Designing a minibinder for Rho termination protein

The target is Rho termination protein, possibly a single domain of it: MYKVTTRFIDAGDDRRLYEVGDMYPRQGLTPSQERIKQLAGDNRFGKVYIELDEDLNEWTVKELKDLADRRGLEGYSGLKKAELVELLSDVK

The starting binder is: QSLAEQEAEALAEDLKAEVENFKSDSDFDNFMIELEDEAFMNLVEIAEKYGIVEEEKLMKFIDDVLKYMKKYAKKAFKEKKKKLQ

Backbone model:
Amino acid sequence: MYKVTTRFIDAGDDRRLYEVGDMYPRQGLTPSQERIKQLAGDNRFGKVYIELDEDLNEWTVKELKDLADRRGLEGYSGLKKAELVELLSDVK
Amino acid sequence: QSLAEQEAEALAEDLKAEVENFKSDSDFDNFMIELEDEAFMNLVEIAEKYGIVEEEKLMKFIDDVLKYMKKYAKKAFKEKKKKLQ
């Protein structure tokens, strides 16, 4: 889950307006990883529209392992939730 | 001259520079698709600097800017194609 940090309109999702502080993606949307990277700063404007929601303690173990996989980390499959949170908090 | 046209003119040199790098019609078609997406990402903050904050007014401002941006991009691409002939 990501938190919106810069107000933007998502043309690919029927021009949905995201306000600062909203959660991205909205319920029912499954954005590509490329879209997530683009909104996170990999765009020609050099702007960041979304950032990872850093309250990882509210995430499930499955969500934390999925995040570790997206970041290219290895060796996390046997970690407990607290250990996953520490791992992901040290690597941004 | 409207604010939307003024903003699009401020971006005109960047649009021309992007179009000059295209190798094919397919590159241009993809650029035209991406232009709408990028406008709705980037122009929200710019509209707010003009005091345009309500959702409906924001959408209209960006649509207007996008209309001019597309016009400039199409003109630049037509001129590039003539040079390649």

All structures and outcomes here are computed, and none has been confirmed by experiment.

What happens when the binder takes A12K in its first helix and N42F in its second? The variant outperforms the starting design in silico, and both mutations are kept. Position 12 makes no steady target contact before or after. Phe42 gives up the hydrogen bond from Asn42 to the target's Lys47 but still lies against target Phe45. Pairing aromatic rings may help, though neither mutation is tested alone.

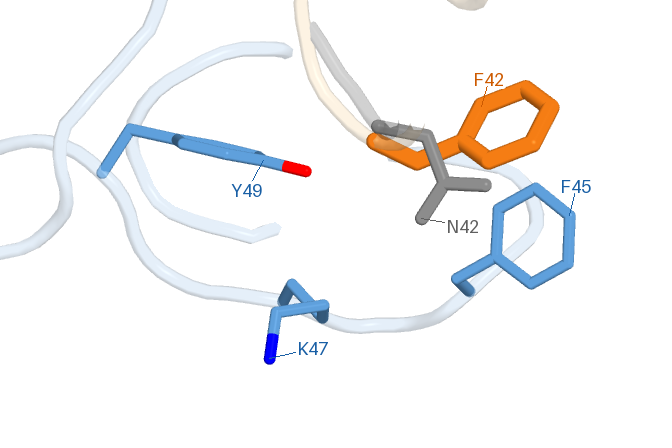
N42F near target Phe45, Lys47 and Tyr49, with the old side chain gray, the new one orange and target residues blue. These views use one predicted model apiece and draw its polar contacts as dashes; the text goes by what most predictions agree on, which may be fewer bonds.

How do L58E and D63Q, both in the third helix, compare with the best design so far? They underperform it by a wide margin. Glu58 trades hydrophobic contact with the target's Ile9 for a salt bridge to its Arg7, while neutral Gln63 loses the salt bridge to target Arg15. The backbone hydrogen bond from binder Val53 to Arg7 also disappears. The new charge pair apparently cannot cover these losses.

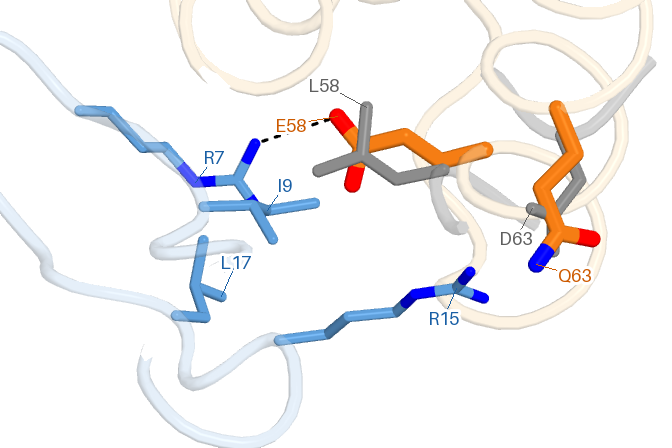
L58E and D63Q with target Arg7, Ile9, Arg15 and Leu17.

What does F40Y do in the second helix? This variant underperforms in silico. Like Phe40, Tyr40 forms a backbone hydrogen bond with the target's Ile9 and rests against Ile9 and Arg15. It adds a hydrogen bond to Arg15 but loses contact with target Ala11, which suggests that nonpolar coverage is worth more here than an extra polar link.

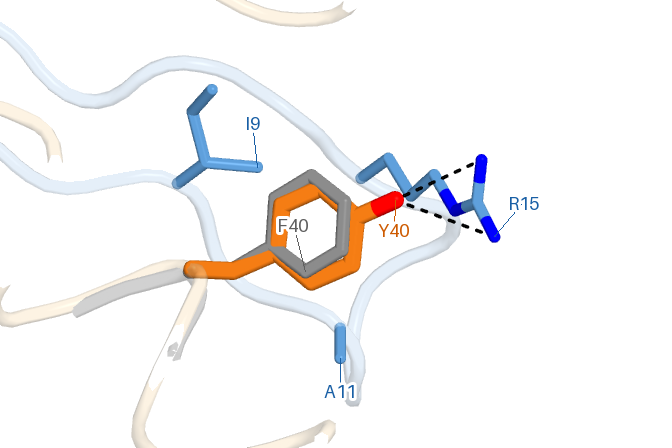
F40Y beside target Ile9, Ala11 and Arg15.

What comes of combining F22L in a loop, F40W and M59K in the third helix? The result outperforms the best design so far, and all three are carried forward. Position 22 stays off the interface. Trp40 keeps the contacts of Phe40, including target Ala11. Lys59 preserves methionine's packing against target Ile9 and Arg15 and adds a hydrogen bond to the Arg15 backbone. Binder Glu38 gains contacts with target Gln38 and Asn43, while binder Glu36 loses its salt bridge to Arg15. No single mutation can be credited.

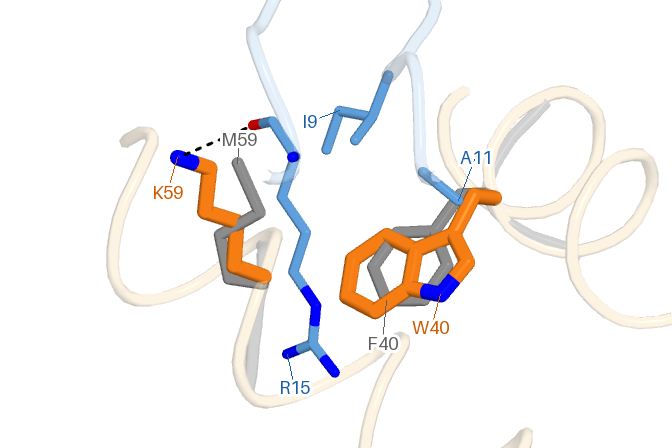
F40W and M59K with target Ile9, Ala11 and Arg15.

How does V44M fare in the second helix? It underperforms heavily. Met44 touches the same target residues as Val44, namely Arg7, Phe8 and Ile9, but binder Glu38 loses its packing on target Gln38 and Asn43 and its hydrogen bond to the backbone of target Arg44. The longer side chain may fit this spot poorly and shift the helix.

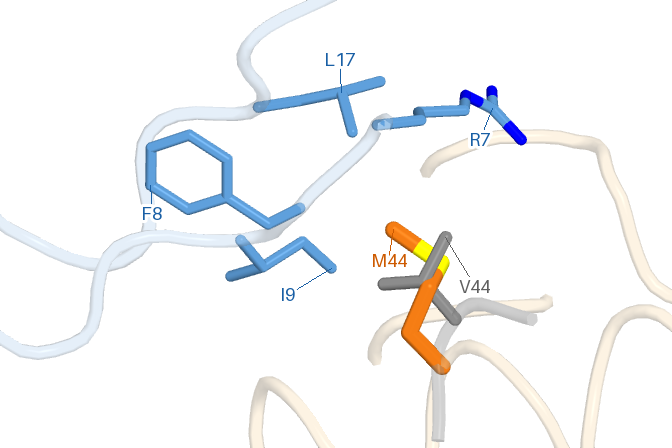
V44M among target Arg7, Phe8, Ile9 and Leu17.

What is the effect of L58W? The variant underperforms in silico. The larger ring reaches the target's Leu17 as well as Ile9, and new contacts form with target Arg44 and Phe45. However, binder Glu55 leaves Leu17, and the hydrogen bonds from binder Val53 to target Arg7 and from binder Lys59 to target Arg15 are lost. Tryptophan probably crowds its neighbors.

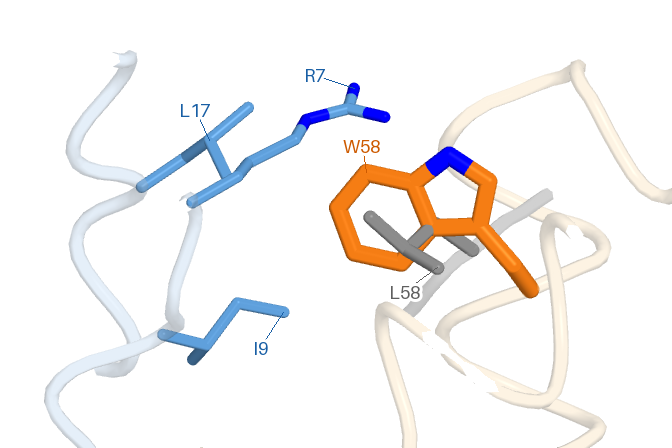
L58W near target Arg7, Ile9 and Leu17.

Where do E34Y, E38L and M41K, all in the second helix, leave the design? Together they underperform the best design so far. Position 34 only grazes the target either way. Leu38 touches target Phe45 but cannot reproduce glutamate's hydrogen bonds to target Gln38 and Arg44 or its salt bridge with the latter. Lys41 loses methionine's contact with target Leu39 and Asn43 and brings positive charge close to target Arg35. Either change could outweigh the salt bridges gained elsewhere.

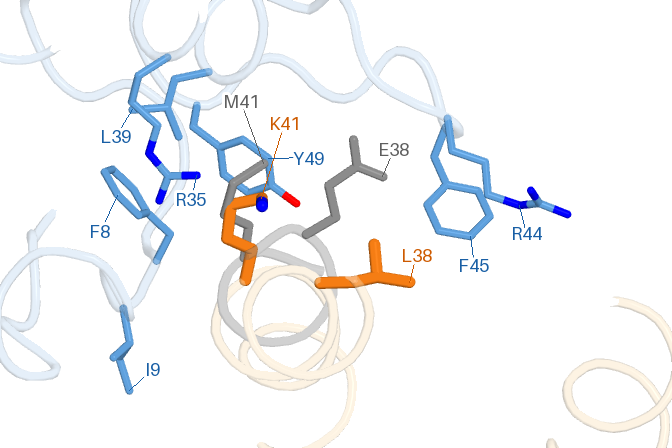
M41K and E38L with target Phe8, Ile9, Arg35, Leu39, Arg44, Phe45 and Tyr49.

What about F31Y in the second helix with L58N? The variant is about level with the best design so far and is not adopted. Both rings at position 31 merely brush the target's Arg44. Asn58 largely gives up contact with target Ile9, so that packing seems dispensable. Unlike the variants with Glu58 or Trp58, this one retains the hydrogen bond from binder Val53 to target Arg7.

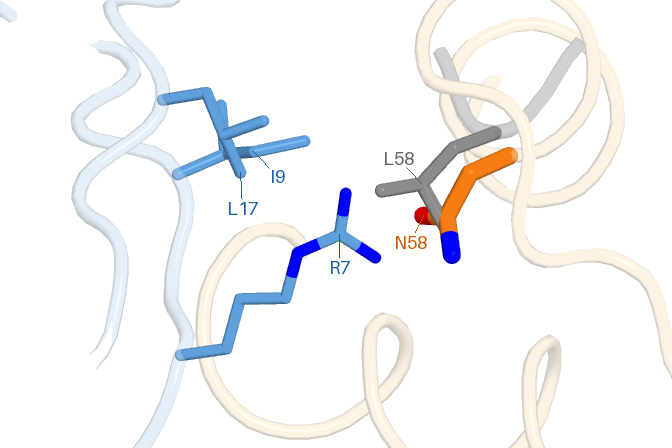
L58N beside target Arg7, Ile9 and Leu17.

How does the second helix respond to E38K, F42Y and E48D? In silico, this combination greatly underperforms. Lys38 replaces a salt bridge to the target's Arg44 with a like charge next to it. Tyr42 still rests on target Phe45, while the shorter Asp48 no longer reaches target Arg7. Losing these charge pairs is a plausible cause, though each mutation's share is unknown.

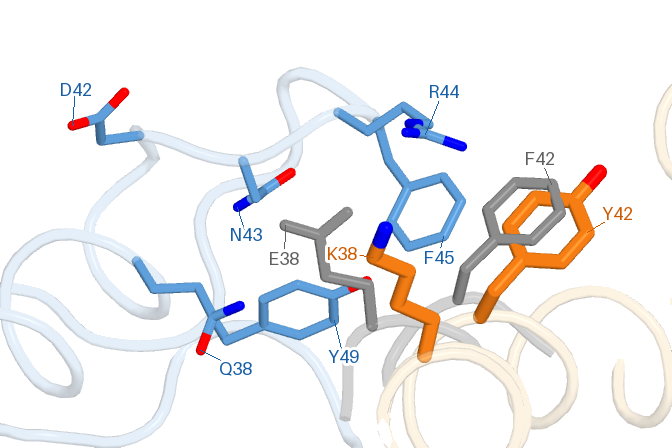
E38K and F42Y with target Gln38, Asp42, Asn43, Arg44, Phe45 and Tyr49.

What follows from F31A, E34K and V44T? The variant underperforms by a large margin. Positions 31 and 34 lose only glancing contacts. Thr44 keeps the target's Arg7 and Phe8 but loses Ile9, and binder Glu38 parts from target Gln38 and Asn43. Threonine resembles valine in shape, so its hydroxyl may be unwelcome on this nonpolar patch. Removing the ring of Phe31 could also disturb the binder's own packing.

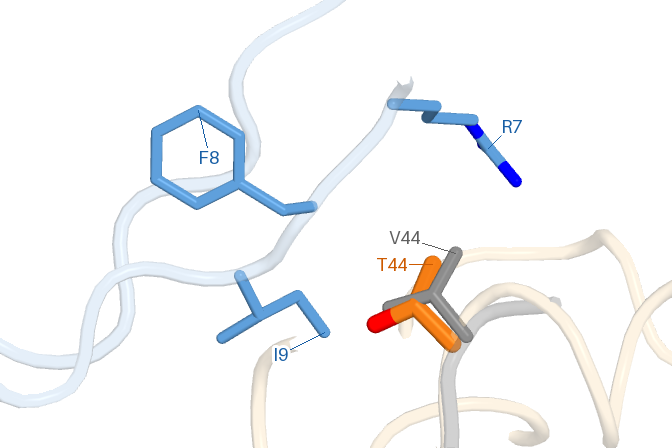
V44T against target Arg7, Phe8 and Ile9.

How do the second-helix mutations L35K and E38N perform? They underperform the best design so far. Leu35 hardly touched the target's Arg44, and Lys35 puts a like charge beside it. Of glutamate's interactions, Asn38 retains only the hydrogen bond to target Gln38. Both changes probably make the binder less hospitable to Arg44.

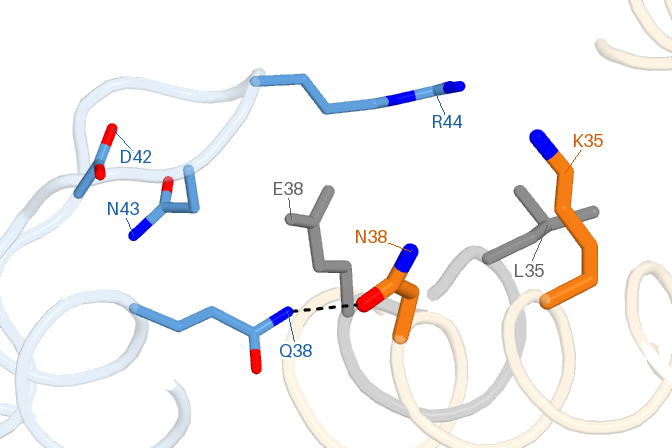
E38N and L35K near target Gln38, Asp42, Asn43 and Arg44.

What does the set L35I, E36R and M41I do to the same helix? It underperforms in silico. Ile35 has no steady target contact, and position 36 still only skims target Ala11. Ile41 keeps target Phe8, Leu39 and Tyr49 and exchanges Asn43 for Gln38, while binder Glu38 loses both Gln38 and Asn43. The branched isoleucine may get in its way, but this is not isolated.

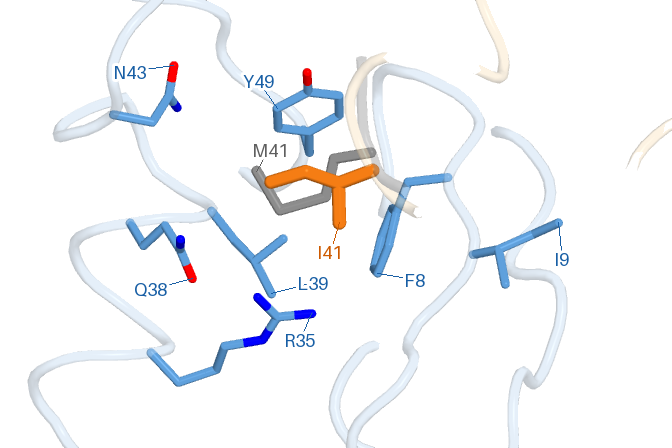
M41I among target Phe8, Ile9, Arg35, Gln38, Leu39, Asn43 and Tyr49.

What happens with E18D in the first helix and W40M? The outcome is essentially unchanged, and neither is kept. Asp18 preserves the salt bridge to the target's Arg44. Met40 loses the backbone hydrogen bond with target Ile9 but still covers Ile9, Ala11 and Arg15, so a ring may not be essential. Binder Glu38 loses its Arg44 salt bridge, perhaps offset by new contacts with target Arg35 and Phe45.

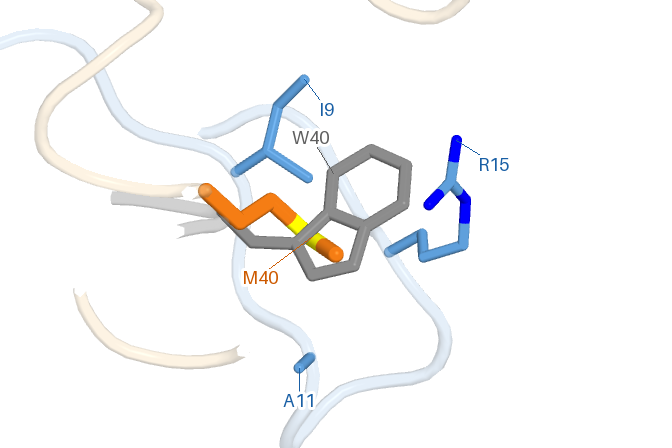
W40M beside target Ile9, Ala11 and Arg15.

How does E18L fare together with E38R? This pair underperforms severely. Both glutamates formed salt bridges with the target's Arg44. Leu18 scarcely reaches it, and Arg38 rests only against target Gln38. Leaving Arg44 without either acidic partner is the likely cost.

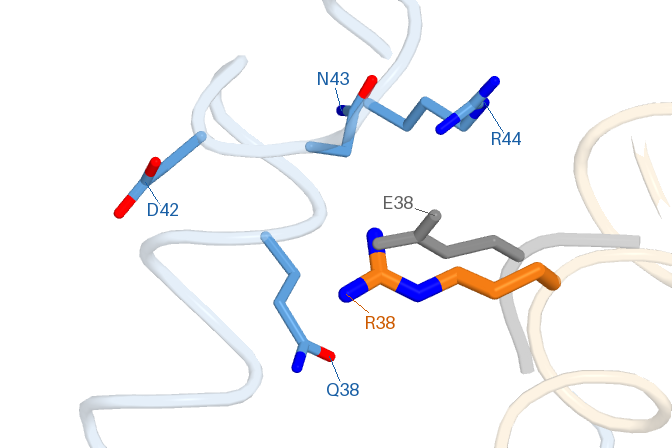
E38R with target Gln38, Asp42, Asn43 and Arg44.

What does F42L do by itself? The variant underperforms the best design so far. Leu42 still contacts the target's Phe45, but binder Glu38 loses its hold on target Gln38 and Asn43. A flat ring may sit better against Phe45 and keep that stretch of helix in place.

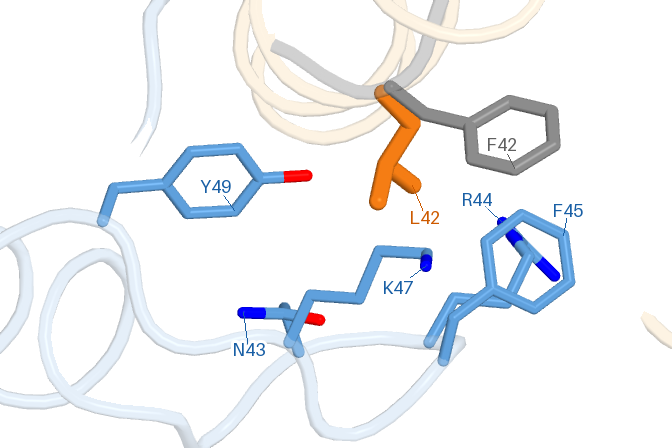
F42L near target Asn43, Arg44, Phe45, Lys47 and Tyr49.

And E38N on its own? It underperforms in silico. Asn38 hydrogen-bonds to the target's Gln38 and touches its Phe45, but loses target Asn43 and Arg44, while binder Met41 slips off target Phe8 and Asn43. This isolated mutation suggests that glutamate's length, charge or both matter here.

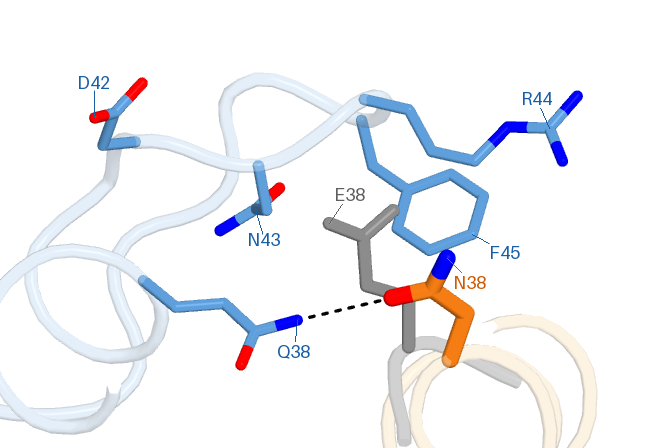
E38N with target Gln38, Asp42, Asn43, Arg44 and Phe45.

What is the result of M41A? It outperforms the best design so far and is carried forward. Ala41 keeps the target's Phe8 and Tyr49 while giving up Leu39 and Asn43, and binder Leu58 leaves target Ile9. Binder Leu11 now meets target Phe45, and binder Glu34 and Leu35 engage target Arg44. A small side chain may let the helix settle closer, although the same new contacts appeared with L58W and cannot fully explain the gain.

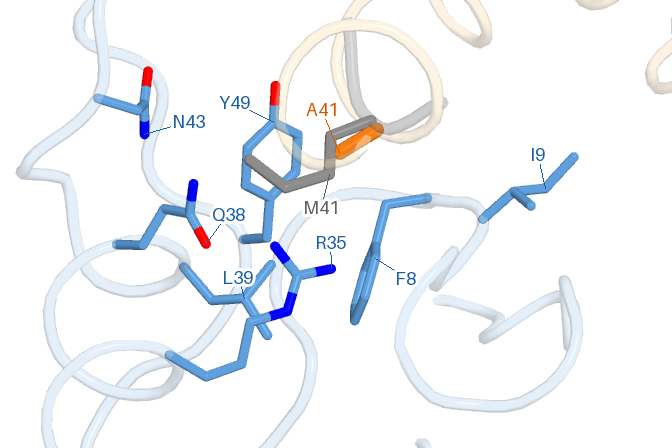
M41A among target Phe8, Ile9, Arg35, Gln38, Leu39, Asn43 and Tyr49.

The best design overall carries A12K, F22L, F40W, M41A, N42F and M59K. It far outperforms the starting design in silico, with a confidently predicted interface: QSLAEQEAEALKEDLKAEVENLKSDSDFDNFMIELEDEAWAFLVEIAEKYGIVEEEKLKKFIDDVLKYMKKYAKKAFKEKKKKLQ

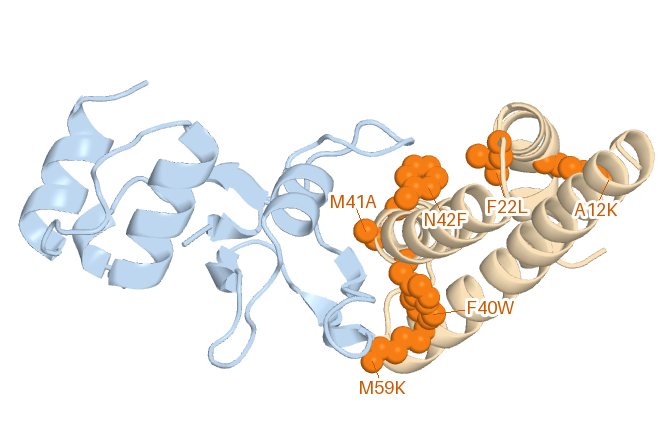
The final complex, with the target pale blue, the binder pale orange and side chains that differ from the start as orange spheres.

The predictions favor a binder whose second helix carries most of the interface. They favor valine at position 44 against the target's Arg7, Phe8 and Ile9, alanine at 41 against its Phe8 and Tyr49, and phenylalanine at 42 against its Phe45. Position 40 suits a large, mostly nonpolar side chain covering target Ile9, Ala11 and Arg15. Around this core, the favored design offers acids to the target's basic residues: binder Glu38 and Glu18 to Arg44, Glu48 to Arg7, Glu45 to Lys47 and Glu36 to Arg15. Of these, Glu38 has the best support, while Lys59 reaches the backbone of target Arg15 but is never tested alone.

The predictions disfavor methionine at binder position 44, tyrosine at 40, leucine at 42, tryptophan at 58 and asparagine at 38. On the weaker evidence of combined mutations, they also argue against positive charge facing target Arg44 or Arg35, and against a polar residue at binder position 44.